# Side-chain swaps in a minibinder against ureidoglycolate hydrolase

Target, ureidoglycolate hydrolase: MSDATRELEALDIDKENFAPFGQVISPTGDGKHFDETDAQLVLDKGIPRFYIMRLERRGMAFGRIVHHAKVTQCLGSTQGQPWYMAVAKSDVETPSEENMQAFRIPPGVYIKLHCGTWHAGPLFDTPDQLDFANLELSDTNEVDFNCFDFEEEYSIKA

Starting 68-residue minibinder: PSWDPERGFLRYTREELRAALAELAELIPRLAAAIAAARGRGEKPSLWDLEYYAFGVRRYRRFLRRLQ

Modelled complex:
């Protein structure tokens, strides 16, 4: 087994650079009408579950990436710290350095992942614990938890 | 760690390995505590906490071997 760690440089997330992987959910005025610039959600393949997911600091390295085919998972944190995620497009069969992109996501910005988008995270190196709003289905982690384990590990460069 | 452009990965000096081991020695007990706390509340632990606990232990053992 390799002792190597491969590096992924994080981009500052925006609506354009994230589009292949999902949508960025940013504040709008209360009177904005629903349209295609809102996150387009798929929630009808199970019972939606919205909860606060408490995560411990785990560093910036990962060795596994996962996807959910049946839901557009949404994630975000408001606790004043950026967080990170590595992603690959849903049509990627084997995630690798060539097809992954890491993102820095500021606090107060939420994301929607397209169905099938590969993701590793949320990851962060400060503080010791963060709470994430998490929207998925009640059985996502039981019946829709599709994993790929890397031979080497990756580290996100903030 | 420094980037190795020929192999596309990070190289660690002995000092960097010690720093990584110290970080893991802090992170692993915190993940274990989160898992235990969830169980104490009668809840299933987070799949992410379980995964990263196992991942952290494997990294710790690997880095420790390299330091020897």
């Amino acid at each position: 087994m390799s002792d190597a760690t491969r590096e992924l440089e994080a981009l500052d997330i925006d609506k354009e650079n994230f589009a292949p992987f999902g949508q960025v959910i940013s504040p709008t005025g209360d009177g904005k009408h629903f349209d295609e610039t809102d996150a387009q959600l798929v929630l009808d393949k199970g019972i939606p579950r919205f909860y606060i997911m408490r995560l411990e600091r785990r560093g910036m390295a990962f060795g596994r990436i996962v996807h959910h085919a049946k839901v557009t998972q949404c994630l975000g944190s408001t606790q004043g710290q950026p967080w990170y995620m590595a992603v690959a497009k849903s049509d990627v069969e084997t995630p690798s350095e060539e097809n992954m992109q890491a993102f820095r996501i500021p606090p107060g910005v939420y994301i929607k992942l397209h169905c099938g988008t590969w993701h590793a995270g949320p990851l962060f190196d400060t503080p010791d614990q963060l709470d994430f709003a998490n929207l998925e289905l009640s059985d996502t982690n039981e019946v829709d938890f599709n994993c790929f384990d890397f031979e080497e590990e990756y580290s996100i460069k903030a | 760690p420094s980037w190795d452009p020929e192999r596309g990965f990070l190289r660690y000096t002995r000092e960097e390995l010690r720093a990584a081991l110290a970080e893991l020695a802090e992170l692993i007990p915190r993940l274990a505590a989160a898992i235990a706390a969830a169980r104490g509340r009668g809840e299933k632990p987070s799949l992410w906490d379980l995964e990263y606990y196992a991942f952290g232990v494997r990294r710790y053992r690997r880095f420790l071997r390299r330091l020897q």

The site comprises the target's N-terminal segment (D3 to E7), a stretch from L55 to V66 that includes the loop arginines R57 and R58, and nearby residues such as L123, D128, F145 and E153. The binder meets the N-terminal segment mainly with two strands. Its first helix lies against target E56 to R58, and its second reaches from target F145 past R58 to E153.

All structures and binding effects described here are computational predictions, not experimental measurements. Each design is compared with the parent sequence, meaning the best one up to that point.

## 1. S46→W

Given S46→W, the variant is expected to fall far short of the parent sequence in binding the target. Binder S46 sits in a loop and makes no lasting target contact. With tryptophan there, the binder cannot be placed reliably, possibly because the bulky indole has no room beside the target. S46 stays.

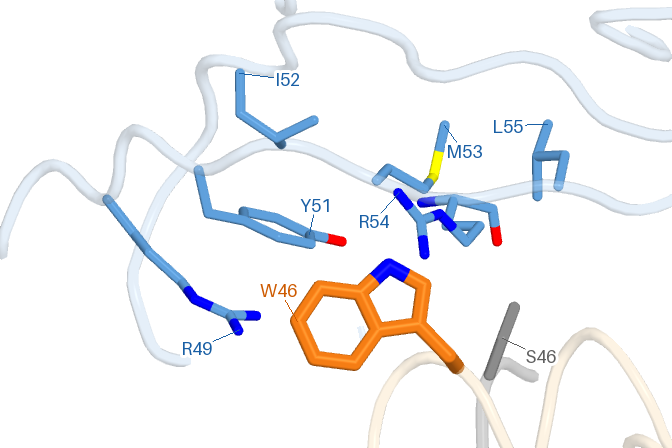
S46→W overlaid on the parent pose, with the old side chain gray, the new one orange, and target residues including Y51, M53 and L55 blue. Each close-up shows one of several predicted models, with close polar atoms joined by dashes; the text goes by what most predictions agree on, which may be fewer bonds.

## 2. R62→I

The swap R62→I is predicted to weaken binding. Binder R62, in helix 2, rests against target D3 and forms a salt bridge with target E153. Isoleucine has neither the charge nor the reach to serve these acidic residues, which may explain why the variant has no well-defined binding mode. R62 is kept.

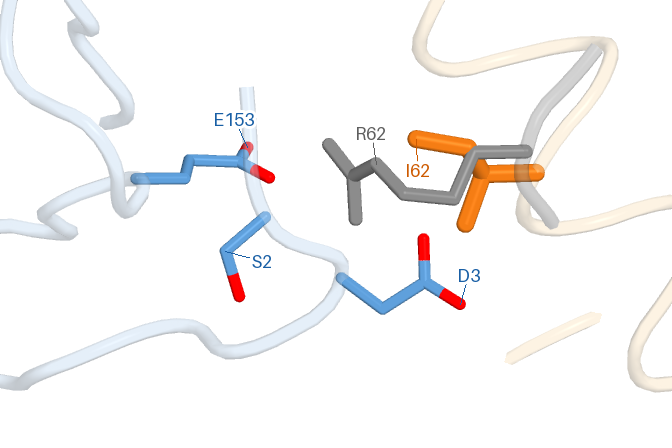
R62→I with target S2, D3 and E153.

## 3. W3→S

The binder with W3→S is expected to bind about as avidly as the parent sequence. In strand 1, W3 lies against target R6 and E7, whereas serine only grazes E7. Binder F9 picks up contact with target R6, perhaps compensating, although binder G8 loses its hydrogen bond to that arginine and binder R30 disengages from target D128. The swap is not carried forward.

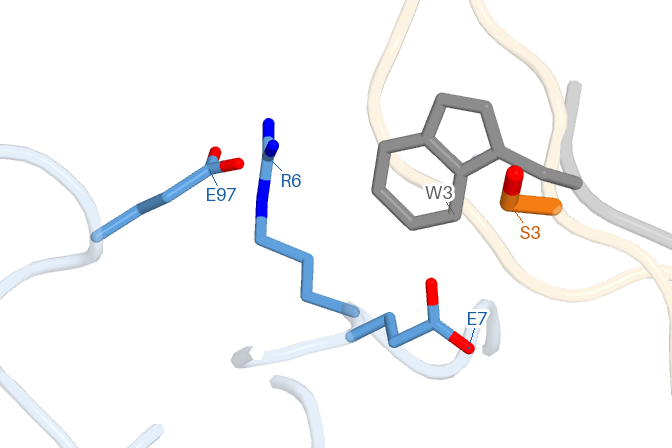
W3→S with target R6, E7 and E97.

## 4. L27→E

With L27→E, binding is expected to fall below that of the parent sequence. Binder L27, in helix 1, nestles against target R57 and R58. Glutamate could in principle pair with either, yet no dependable complex emerges. The position may instead need a nonpolar surface against the arginines' aliphatic stems, and leucine remains.

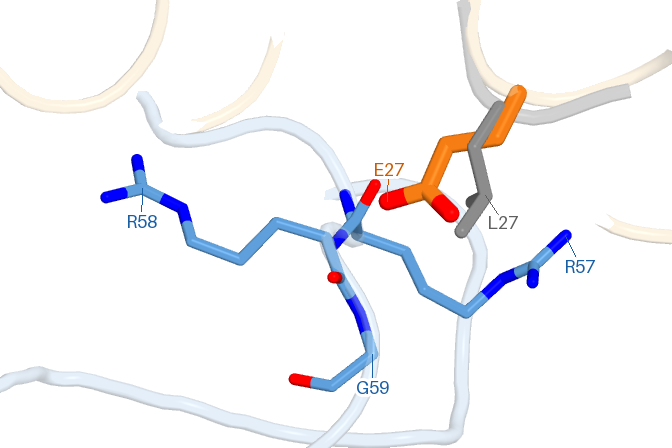
L27→E overlaid on the parent pose, with target R57, R58 and G59.

## 5. G8→Y

Weaker binding is predicted for G8→Y. The backbone of binder G8, in strand 2, hydrogen-bonds to target R6, while the tyrosine variant's placement is uncertain. Glycine may permit a backbone shape or close approach that a large ring prevents. G8 is retained.

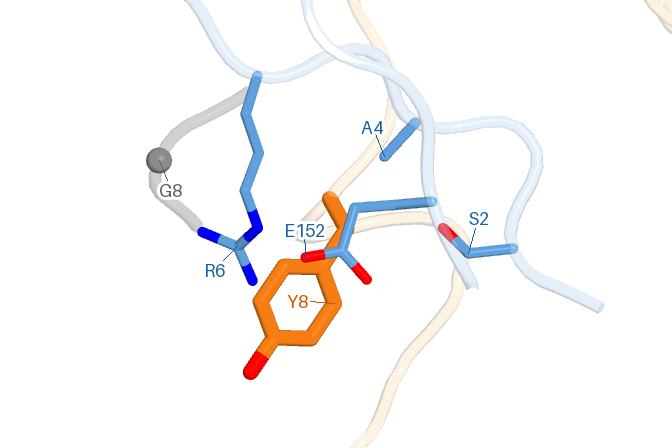
G8→Y overlaid on the parent pose, with target S2, A4, R6 and E152.

## 6. A34→N

The A34→N binder is expected to hold the target less avidly than the parent sequence. The methyl group of binder A34 touches target E56 from helix 1; with asparagine, the model settles on no clear arrangement. Asparagine is larger, more polar and less suited to helices, and any of these could contribute. Alanine stays.

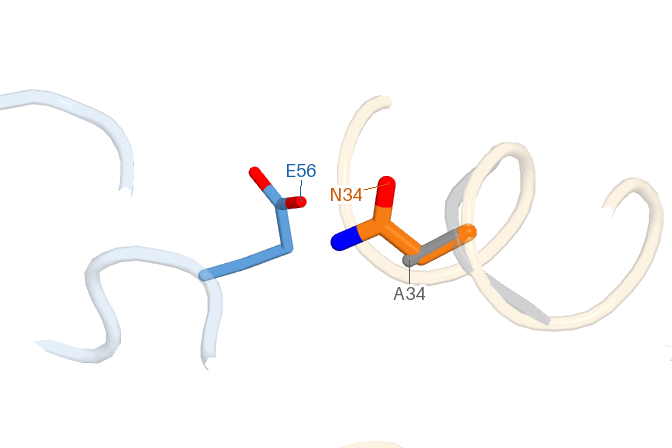
A34→N overlaid on the parent pose, with target E56.

## 7. F63→S

Given F63→S, the variant is expected to trail the parent sequence in binding. Binder F63, in helix 2, only brushes target E153, yet the serine variant cannot be positioned with confidence. So slight a contact does not explain the result, though the ring might support the binder's own fold. F63 is kept.

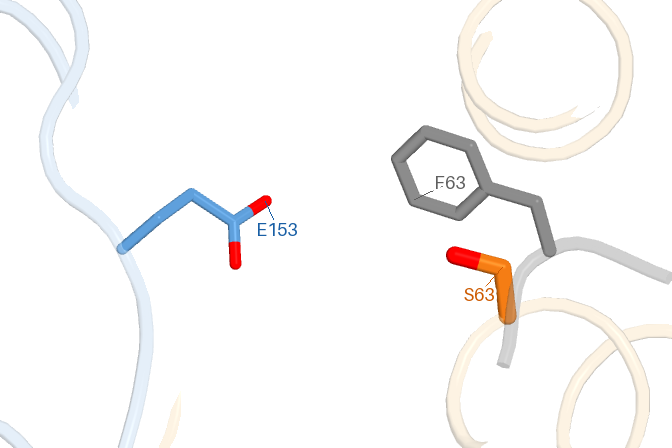
F63→S with target E153.

## 8. R59→Y

The swap R59→Y is predicted to weaken binding greatly. Binder R59, in helix 2, lies along target E153 and pairs with its charge. Neutral tyrosine cannot form that salt bridge, and no reliable complex is obtained. Together with design 2, this suggests that target E153 favors long, positive partners. R59 remains.

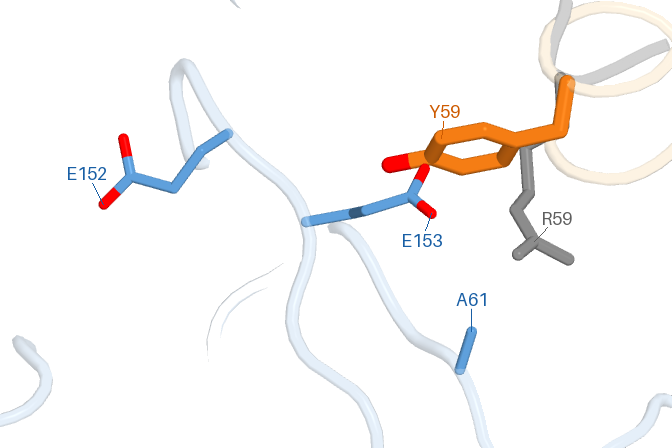
R59→Y overlaid on the parent pose, with target A61, E152 and E153.

## 9. R30→L

The binder with R30→L is modelled to bind less avidly than the parent sequence. From helix 1, R30 forms salt bridges with target E56 and D128 and hydrogen-bonds to the latter's backbone. The leucine variant has no settled position on the target. Losing these polar links probably outweighs any relief of repulsion from nearby target R57, and the swap is dropped.

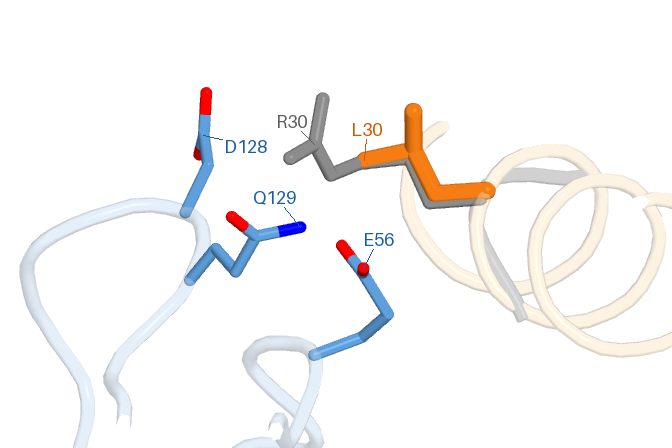
R30→L overlaid on the parent pose, with target E56, D128 and Q129.

## 10. L27→I

Given L27→I, the variant is expected to surpass the parent sequence in binding the target. Leucine touches both target R57 and R58; isoleucine keeps only R58, while binder E23 gains a salt bridge to target R57. Unlike the glutamate of design 4, isoleucine preserves a nonpolar surface, and its different branching may leave target R57 free to pair. I27 is carried forward.

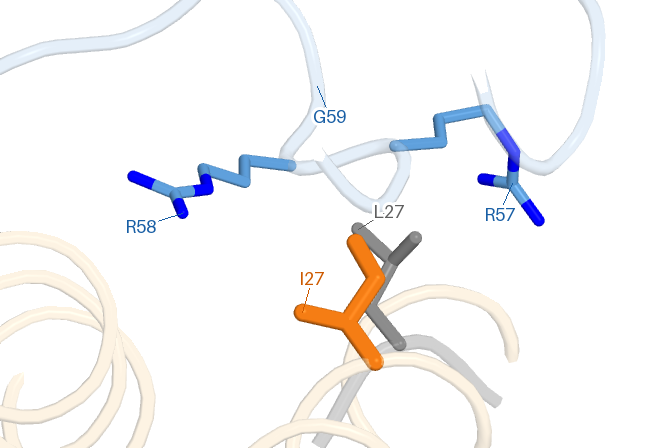
L27→I with target R57, R58 and G59.

## 11. D49→V

A large loss of binding is predicted for D49→V. Binder D49, in helix 2, forms a salt bridge with target R58, and the valine variant yields no trustworthy binding mode. In this parent sequence, binder I27, W48 and Y52 surround that arginine, so removing the acid may leave a partly enclosed charge uncompensated. D49 stays.

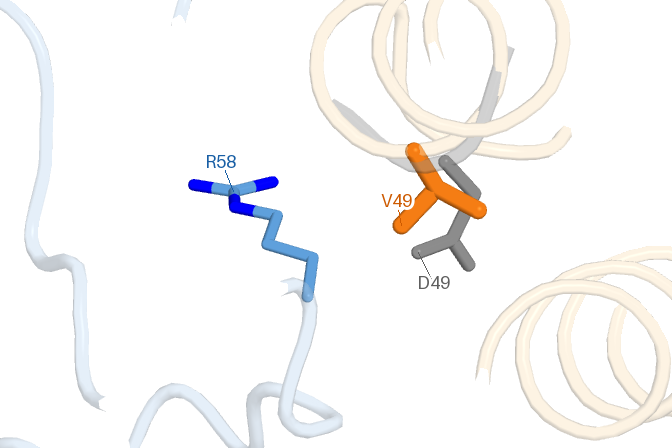
D49→V with target R58.

## 12. E23→D

The binder with E23→D is expected to bind more avidly than the parent sequence. The shorter acid in helix 1 keeps the salt bridge to target R57, and binder I27 now touches that arginine too. A snugger fit around it plausibly outweighs the aspartate's proximity to the like charge of target D125. D23 joins I27 in the parent sequence.

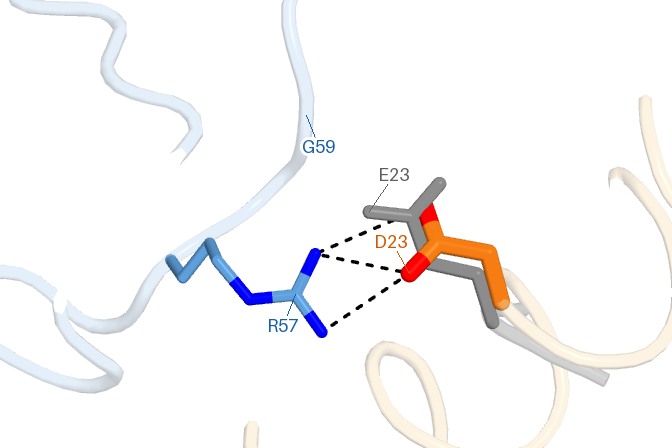
E23→D with target R57 and G59.

## 13. R30→K

With R30→K, the variant is expected to fall short of the parent sequence in binding. Lysine preserves the salt bridge to target D128 but loses arginine's packing against it. New contacts, binder W48 with target L55 and binder R62 with target E153, apparently do not make up the difference. Charge alone seems insufficient here, and R30 is retained.

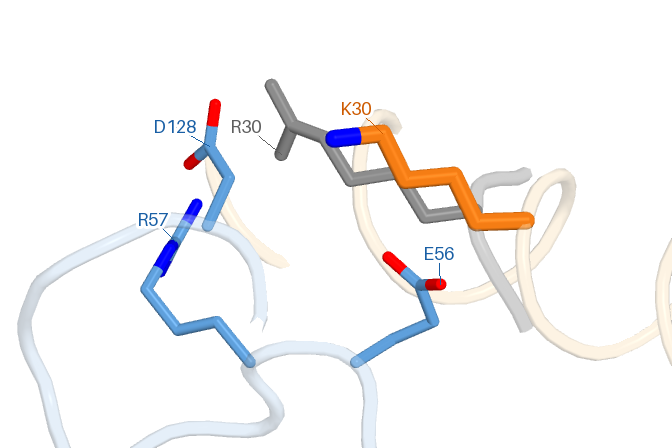
R30→K with target E56, R57 and D128.

## 14. Y52→S

The swap Y52→S is predicted to strengthen binding greatly. Binder Y52, in helix 2, presses against target R58, F62 and L123. Serine contacts only R58 of these, but adds a hydrogen bond to it. Binder W48 now reaches target L55 and L123, and binder F9 meets target R6, while the salt bridge from binder D49 to target R58 is lost.

The tyrosine may have crowded this region despite its contacts, so that a small polar residue lets the neighboring tryptophan seat more fully. S52 is carried forward.

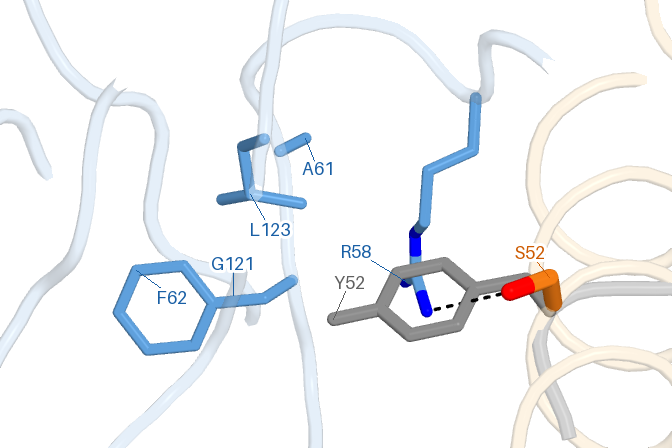
Y52→S with target R58, A61, F62, G121 and L123.

## 15. W48→Y

The W48→Y binder is expected to bind about as avidly as the parent sequence. In helix 2, W48 lies against target L55, R58, G121 and L123. Tyrosine keeps all but L123 and hydrogen-bonds to the backbone of target P122, seemingly an even trade. W48 remains.

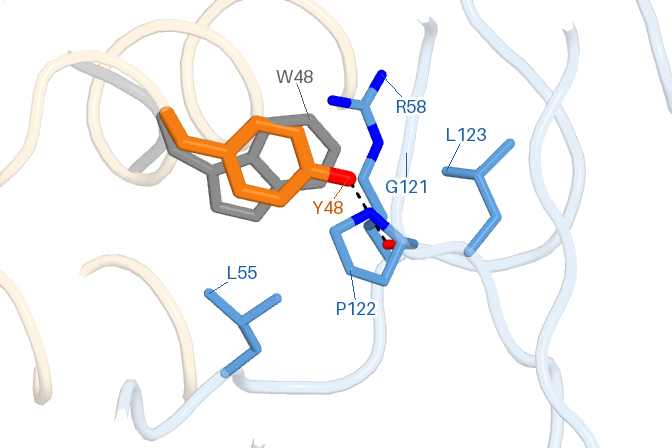
W48→Y with target L55, R58, G121, P122 and L123.

## 16. L47→E

Given L47→E, the variant is expected to roughly equal the parent sequence in binding. Both side chains lean on target F145 from helix 2. Glutamate's methylene groups may supply that contact while its charge stays solvated. L47 is kept.

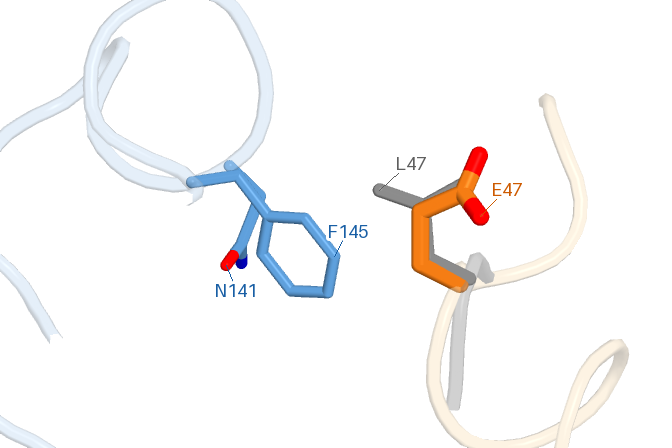
L47→E with target N141 and F145.

## The best design and what the target favors

The best design carries E23→D/L27→I/Y52→S and is predicted to bind far more strongly than the starting binder.

Final sequence: PSWDPERGFLRYTREELRAALADLAEIIPRLAAAIAAARGRGEKPSLWDLESYAFGVRRYRRFLRRLQ

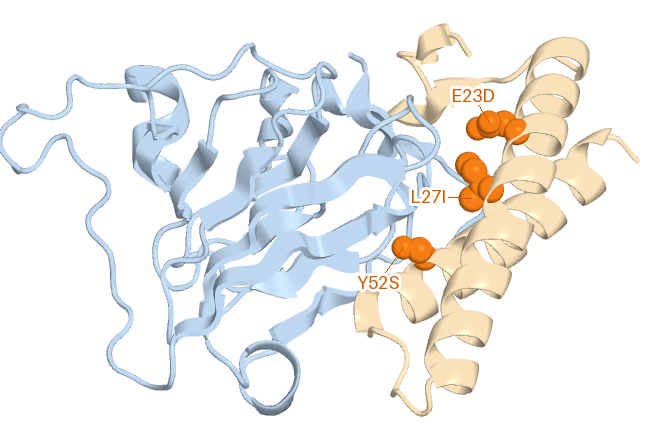
The final complex, with the target pale blue, the binder pale orange and the side chains of E23→D/L27→I/Y52→S as orange spheres.

The predictions favor a binder fitted closely around target R57 and R58. In the final model, binder D23 and E26 pair with the first arginine, binder E51 pairs with the second, and nonpolar binder I27 lies against both. A small polar side chain at binder position 52 is favored beside an aromatic at 48, where tryptophan and tyrosine perform similarly.

On either side, the target's acids favor binder arginines: R30 for target E56 and D128, and R59 and R62 for target E153. Binder F55 covers target A61 to G63, and binder L10 pairs its backbone with target T5, although neither position is varied here. Binder positions 3 and 47 tolerate the swaps tried.

The predictions argue against large aromatics at binder positions 8 and 46, glutamate at 27, asparagine at 34 and serine at 63. They also disfavor replacing binder R30, R59 or R62, even with lysine in the case of R30. Valine at binder position 49 is strongly disfavored alongside Y52, but is untested with S52, where the D49 salt bridge is absent.